# A nanobody against a CopG-family ribbon-helix-helix protein

The target, from a Candidatus Bathyarchaeota archaeon: MLGYNLSSKSKKDTVIITVRLPRLYVEYLDKLVENSVFMSRGECVRFAIKELINEEFQRRSRSKNLMEG

The starting nanobody: QVQLVESGGGLVQAGGSLRLSCAASGNISPLNPRGWYRQTPGSQRELVATIMRARRSNAGNTNYVDSVKGRFTISGDNAKNTVYLQMSSLKPEDTAVYYCNLLSFSLDSPKIYDYWGQGTQVTVSS

Folding the sequences together gives this model.
Amino acid sequence: MLGYNLSSKSKKDTVIITVRLPRLYVEYLDKLVENSVFMSRGECVRFAIKELINEEFQRRSRSKNLMEG
Amino acid sequence: QVQLVESGGGLVQAGGSLRLSCAASGNISPLNPRGWYRQTPGSQRELVATIMRARRSNAGNTNYVDSVKGRFTISGDNAKNTVYLQMSSLKPEDTAVYYCNLLSFSLDSPKIYDYWGQGTQVTVSS
């Protein structure tokens, strides 16, 4: 288990997380990678999280507009 | 039932251009991942290009096999549920049957669906 920490310490402000996912979700991610829609499971997850964050930003903008009174 | 119909193939001289279209019908989203693949006799089907659009931003994800980068462009028209492959600077090596693909995932009867069109022939002559 040597050497695996050097890359994460030296390059970016990133954090590793561990999650349990339904088998079928992971099979779908693997199908996306097999079809070269994404290059890795990690890329799939990062894309999905960016879309989640974008959706929350849009929801907050709509709520702010409703607070006009 | 999902159906994919390719069109726009044909015979073209080297250096020419073609635009392939893949119209999708049935109970599917224009946001489903889509792709173009090609196959010559005696070979496995190979990736050409893929596209997955982002829901909330102009950014999406496109990928190309190295041999077509700079010459082919994949794009989509969500209103028509259609993807396109614009092919330019065509070479005899691009001669193949081109297939479009759509991936779908159902949550209510959880299953992965992998849909393919019937293919359209592209022939590039010297």

The site comprised two helical stretches of the target, Leu24 to Asn35 and Phe47 to Gln58, and the loop from Ser36 to Met39. The binder's CDR3 lay along the first stretch and CDR2 reached the second, while framework residues hydrogen-bonded to the loop's backbone. Numbering is sequential along each chain, with no antibody scheme. All structures and binding effects here were computed, not measured.

## CDR3 and the Tyr28 helix

Introduced into the binder, S104E and D114K left predicted affinity about the same. In CDR3, Asp114 gave up a salt bridge to the target's Lys31, and the lysine hydrogen-bonded to target Asn35 instead, while Glu104 found no steady partner. The salt bridge appeared dispensable, and the starting design remained the current lead.

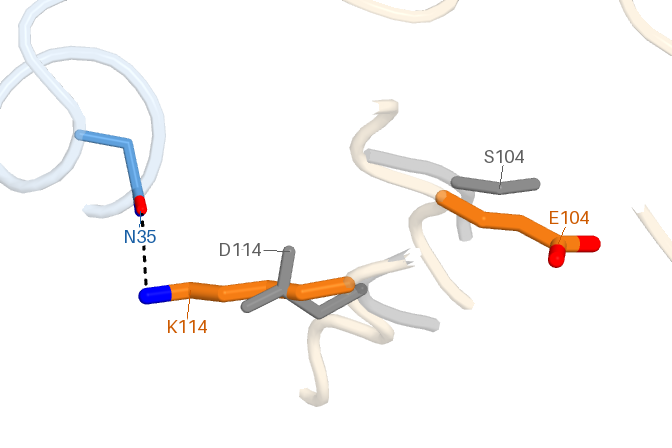
D114K and S104E near target Asn35, with the old binder overlaid on the new pose (old side chains gray, new orange, target blue). Dashes in these pictures mark polar contacts in a single prediction; the text goes by what most predictions agree on, which may be fewer bonds.

For the N101T and F105M variant, the computed strength of binding persisted. The shorter threonine lost a hydrogen bond to target Asn35. Methionine kept the phenylalanine's contacts with target Leu24 and Tyr28, though not Tyr25, suggesting that a flexible hydrophobe could stand in. Neither replacement was kept.

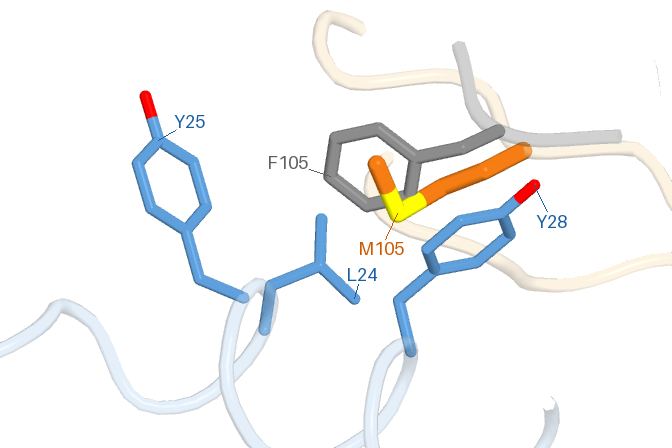
F105M with target Leu24, Tyr25 and Tyr28.

Together, R56G, L103Q and I112E were a predicted loss for binding. The variant could not be placed reliably. The binder's Leu103 and Ile112 had flanked target Tyr28, and CDR2's Arg56 had paired with target Glu55, so making that patch polar or removing the ion pair could each have contributed.

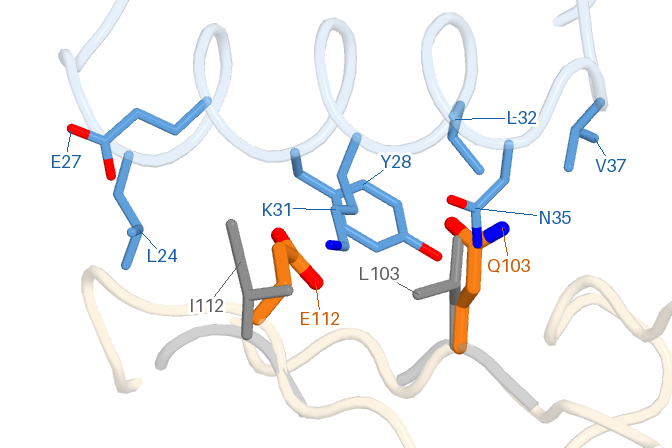
L103Q and I112E overlaid on the earlier pose, near target Leu24, Tyr28, Lys31 and Leu32.

With A54S and P110W, the binder was predicted to bind more strongly, and it became the current lead. In CDR2, Ser54 exchanged alanine's contact with target Phe47 for a hydrogen bond to target Glu51. In CDR3, the broad tryptophan covered target Pro22, Leu24 and Tyr25, where proline had reached only Leu24. Either change could explain the gain.

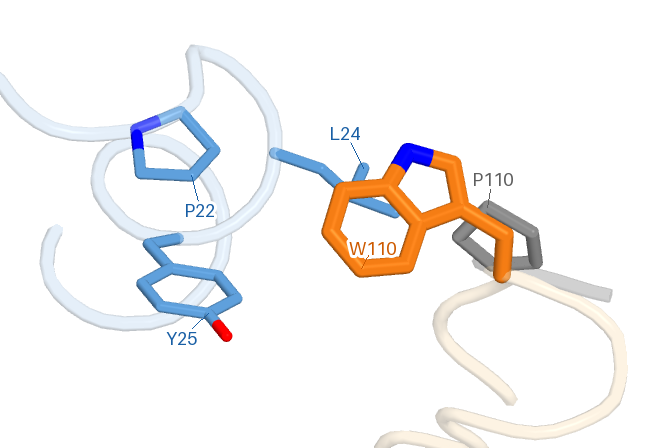
P110W with target Pro22, Leu24 and Tyr25.

Introducing L31F and F105R severely compromised predicted affinity and left the pose uncertain. CDR1's Leu31 had made no steady contact, whereas Phe105 had rested against target Leu24, Tyr25 and Tyr28. A charge on that hydrophobic surface was the likelier cause.

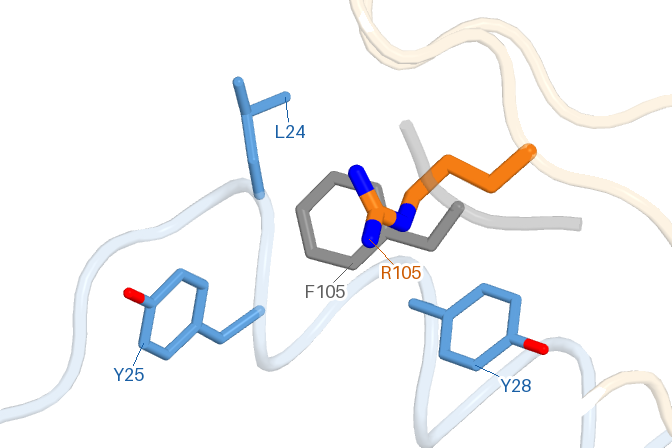
F105R with target Leu24, Tyr25 and Tyr28.

## CDR2 and the Glu51 helix

For the R53L, R56Y and I112M variant, the predicted strength of binding grew greatly, making it the current lead. Arg56 had by then been touching only target Gln58, but tyrosine lay along target Glu51, Asn54, Glu55 and Gln58. A flat ring can cover the aliphatic stems of such polar residues. The binder's Leu53 and Met112 made only glancing contacts, so the tyrosine was the most visible improvement, although it was not tested alone.

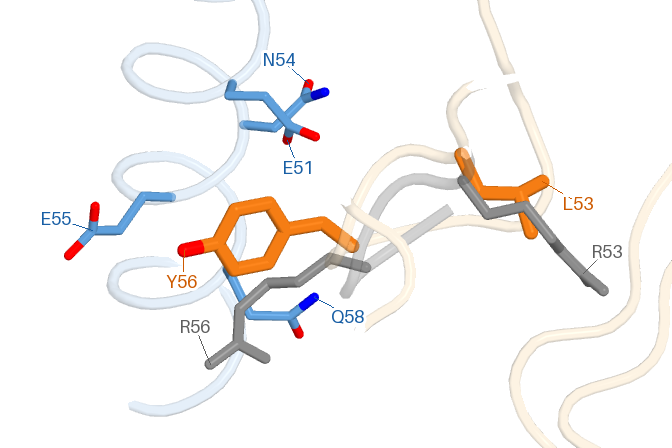
R56Y and R53L with target Glu51, Asn54, Glu55 and Gln58.

The combination L53F, R55I and Y56F was a large predicted loss. Phe56 touched the same target residues as tyrosine, Ile55 retained the backbone hydrogen bond to target Glu51, and Phe53 merely grazed target Phe47. The binder's Leu31 lost touch with Phe47, but the contacts hardly explained so steep a fall.

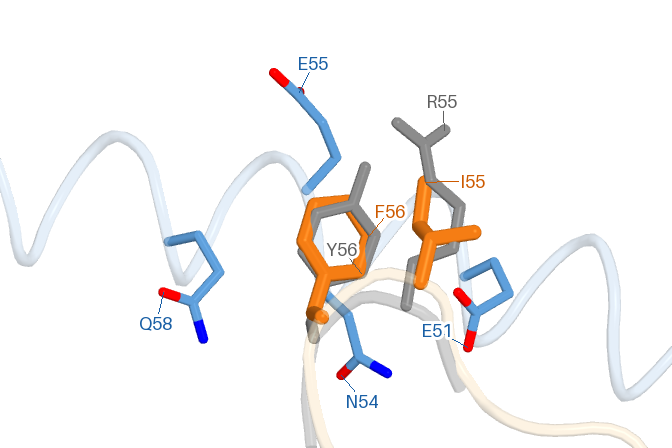
Y56F and R55I with target Glu51, Asn54, Glu55 and Gln58.

With P33Y and F105E, modelled binding was far weaker than for the current lead, and no dependable pose emerged. CDR1's Pro33 had nestled against target Val37, where tyrosine may have been too bulky. Glutamate also removed the ring that had lain against target Tyr28 and Lys31.

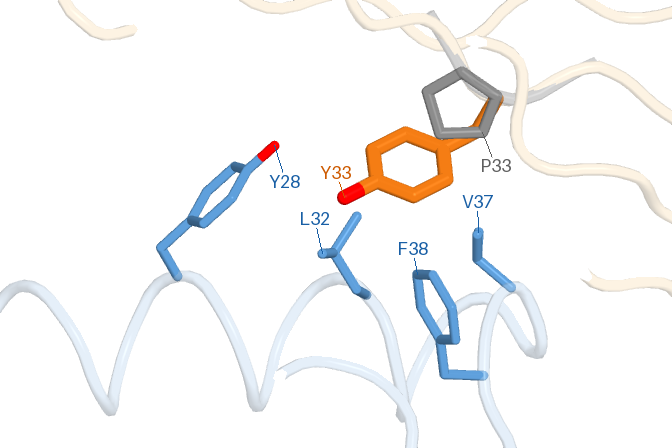
P33Y overlaid on the earlier pose, near target Tyr28, Leu32, Val37 and Phe38.

Introducing Y56S and W110P compromised predicted affinity. Serine reached only Gln58 of the target helix. Proline still touched target Leu24 but lacked the tryptophan's hydrogen bond to its backbone. At least one of the two large aromatics therefore seemed to matter.

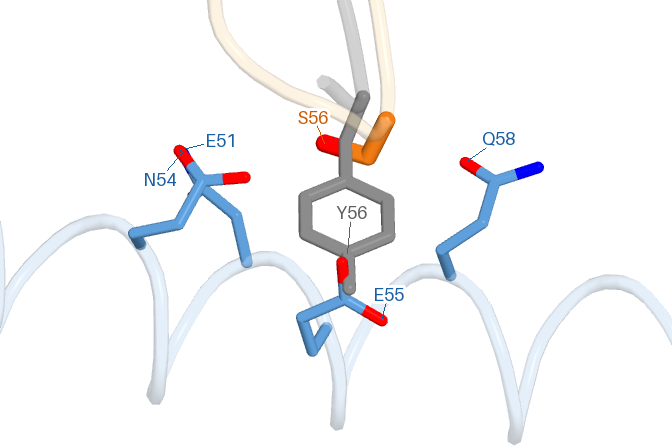
Y56S with target Glu51, Asn54, Glu55 and Gln58.

For the S54R and Y56L variant, computed binding strength held steady, and the current lead stayed. Leu56 kept the tyrosine's contacts except target Glu51. Arg54 formed a salt bridge with that glutamate and a hydrogen bond to the backbone of target Phe47, but came near the like charge of target Lys50. Gains and costs may have cancelled.

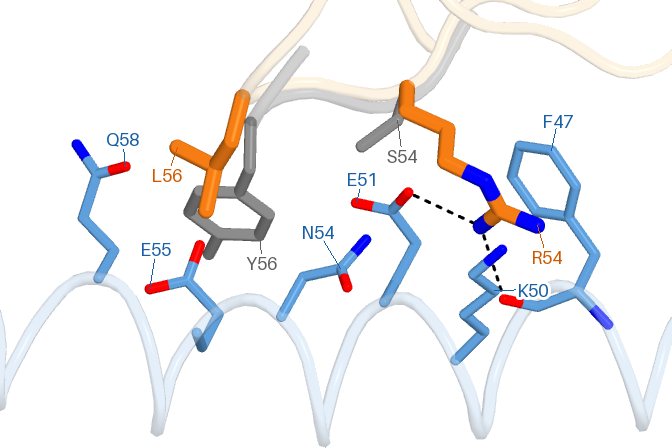
Y56L and S54R along the target helix from Phe47 to Gln58.

## The loops around Phe47 and Lys31

Together, L31H and R55Q were a predicted gain, and both entered the current lead. Leu31 had come to rest against target Phe47; histidine preserved that contact and also hydrogen-bonded to target Glu51. A ring bearing a donor suits adjacent aromatic and acidic residues. Gln55 kept the arginine's backbone bond to Glu51, so the histidine was the more apparent source of the gain.

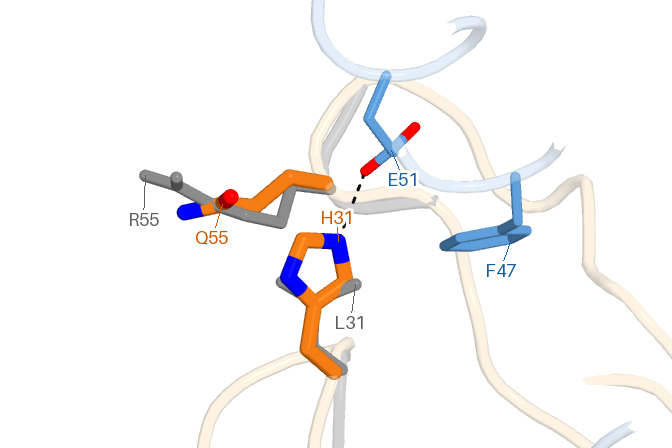
L31H and R55Q with target Phe47 and Glu51.

With F105L, D108R and D114N, the binder was expected to bind about as strongly as the current lead, which was retained. Leu105 held target Tyr28 but lost Lys31, which gained a hydrogen bond from the backbone of the binder's Trp110. Binder positions 108 and 114 had no steady partners before or after.

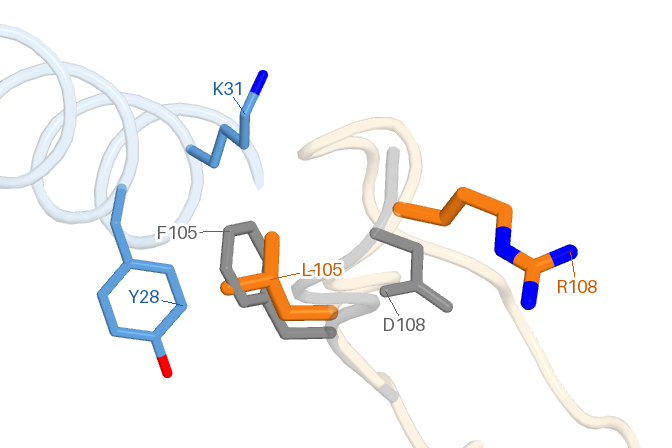
F105L and D108R with target Tyr28 and Lys31.

Introducing H31D, S54H and W110E sharply reduced predicted affinity, with no trustworthy pose. The replacements altered both side chains donating hydrogen bonds to target Glu51 and removed the tryptophan from target Leu24. Asp31 would also have brought a like charge toward Glu51.

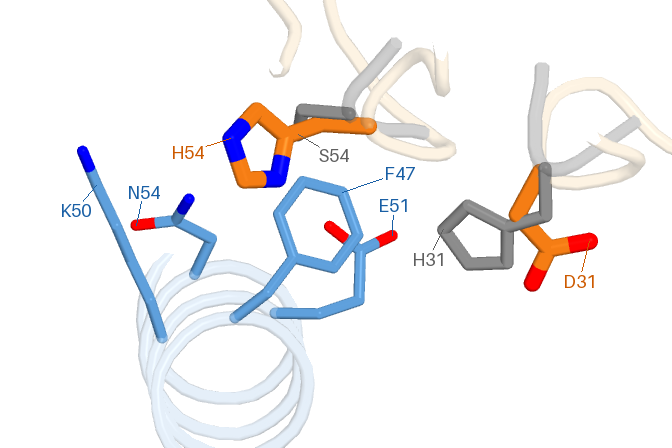
S54H and H31D with target Phe47, Lys50, Glu51 and Asn54.

For the F105L and D114N variant, predicted binding strength was maintained, and the current lead stood. Leucine again touched only target Tyr28, and Asn114 had no steady partner. Since omitting D108R made no evident difference, the charge at binder position 108 seemed unimportant.

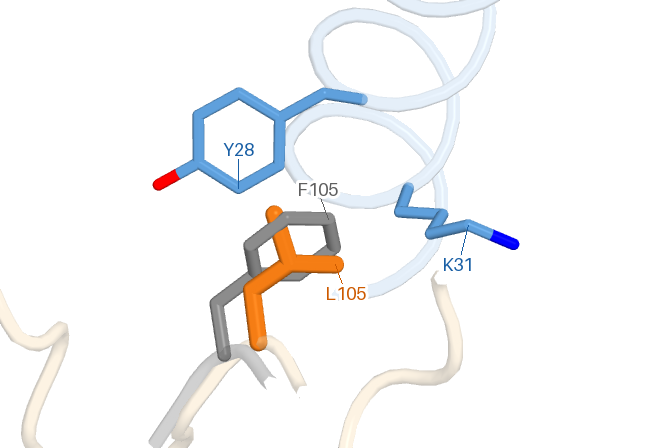
F105L with target Tyr28 and Lys31.

The pair L53Y and S54K was a large predicted loss, and the pose became unreliable. Leu53 had only brushed target Phe47, while Ser54 had bonded to target Glu51. Arginine had been tolerated at binder position 54, so length or positive charge alone was a poor explanation; the neighbouring tyrosine may have disturbed CDR2.

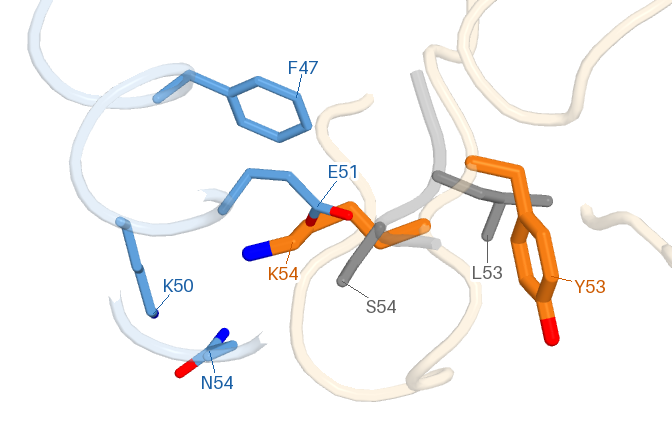
S54K and L53Y with target Phe47, Lys50, Glu51 and Asn54.

With P33K and S54T, the binder was predicted to bind far more weakly than the current lead and could not be positioned with confidence. Threonine retained a hydroxyl that might have reached target Glu51. Suspicion fell more on lysine, which replaced a rigid, nonpolar residue against target Val37.

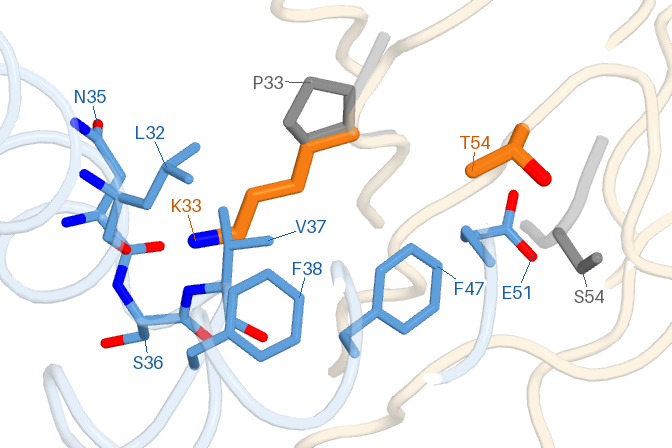
P33K and S54T overlaid on the earlier pose, near target Leu32, Val37, Phe47 and Glu51.

Introducing L53R and F105W greatly lowered predicted affinity. Trp105 kept the phenylalanine's contacts with target Tyr28 and Lys31, and Arg53 only skimmed target Phe47 and Glu51. Elsewhere, the binder's His31 lost target Phe47, and Trp110 lost its hydrogen bond to target Leu24. A slight shift in seating was plausible, but the local contacts did not identify the cause.

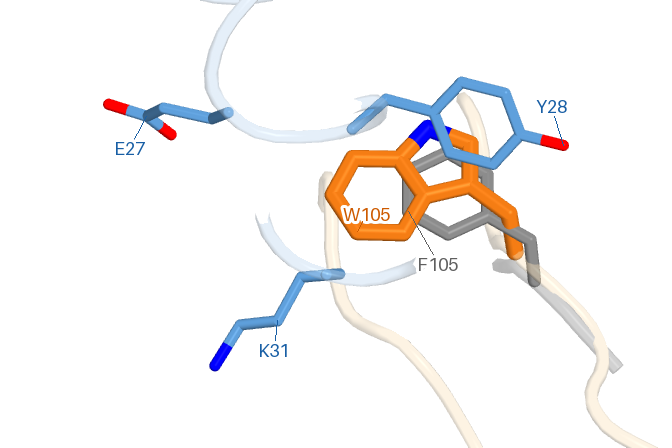
F105W with target Glu27, Tyr28 and Lys31.

For the H31A and Q55E variant, the computed strength of binding shrank greatly. Alanine lost the histidine's hold on target Phe47 and Glu51. Glu55 in the binder preserved the backbone bond to Glu51 but added negative charge beside an acidic helix, so both replacements could have hurt.

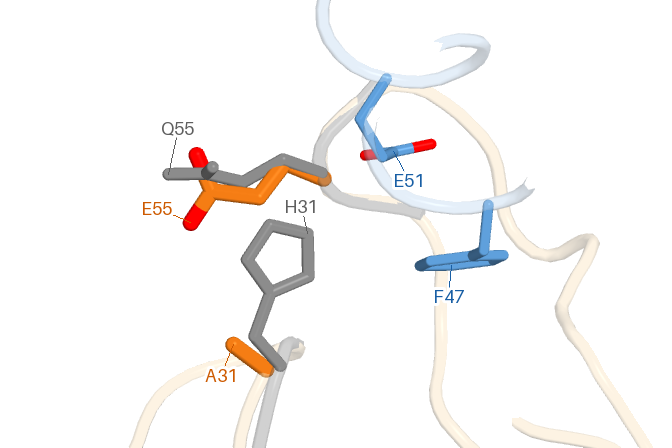
H31A and Q55E with target Phe47 and Glu51.

## What the target wanted

The best design carried L31H, R53L, A54S, R55Q, R56Y, P110W and I112M. It was predicted to bind far better than the start, with a confidently modelled interface.

Its sequence: QVQLVESGGGLVQAGGSLRLSCAASGNISPHNPRGWYRQTPGSQRELVATIMLSQYSNAGNTNYVDSVKGRFTISGDNAKNTVYLQMSSLKPEDTAVYYCNLLSFSLDSWKMYDYWGQGTQVTVSS

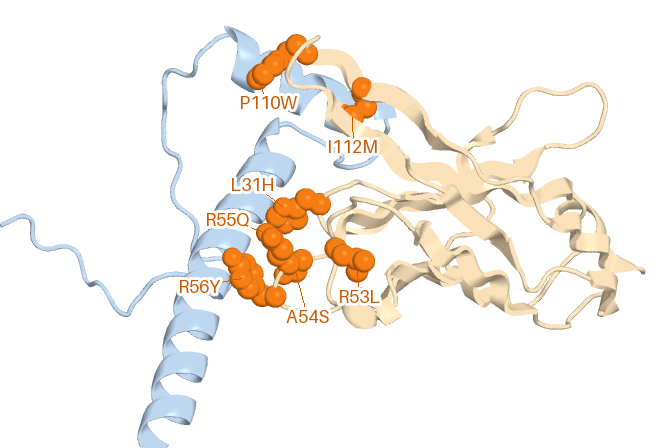
The final complex, with the target pale blue, the binder pale orange and the changed side chains as orange spheres.

The predictions favored hydrogen-bond donors around target Glu51, supplied by the binder's His31, Ser54 and the backbone at position 55. They favored a sizeable side chain at binder position 56 along that helix, either tyrosine or, alongside Arg54, leucine. On the other helix, they favored tryptophan at binder position 110 over target Leu24, and an uncharged hydrophobe at 105 against target Tyr28, where phenylalanine, leucine and methionine all served.

In the middle, the binder's Pro33 and Met52 covered target Val37, while Thr50, Asn61 and Asn63 bonded to the loop's backbone; of these, only Pro33 was varied. Binder positions 108 and 114 appeared permissive.

The predictions disfavored variants that replaced Pro33 or Leu53, put a charge or tryptophan at binder position 105, or added acids near target Glu51. Each of those changes came with other replacements, so the individual blame remained an inference.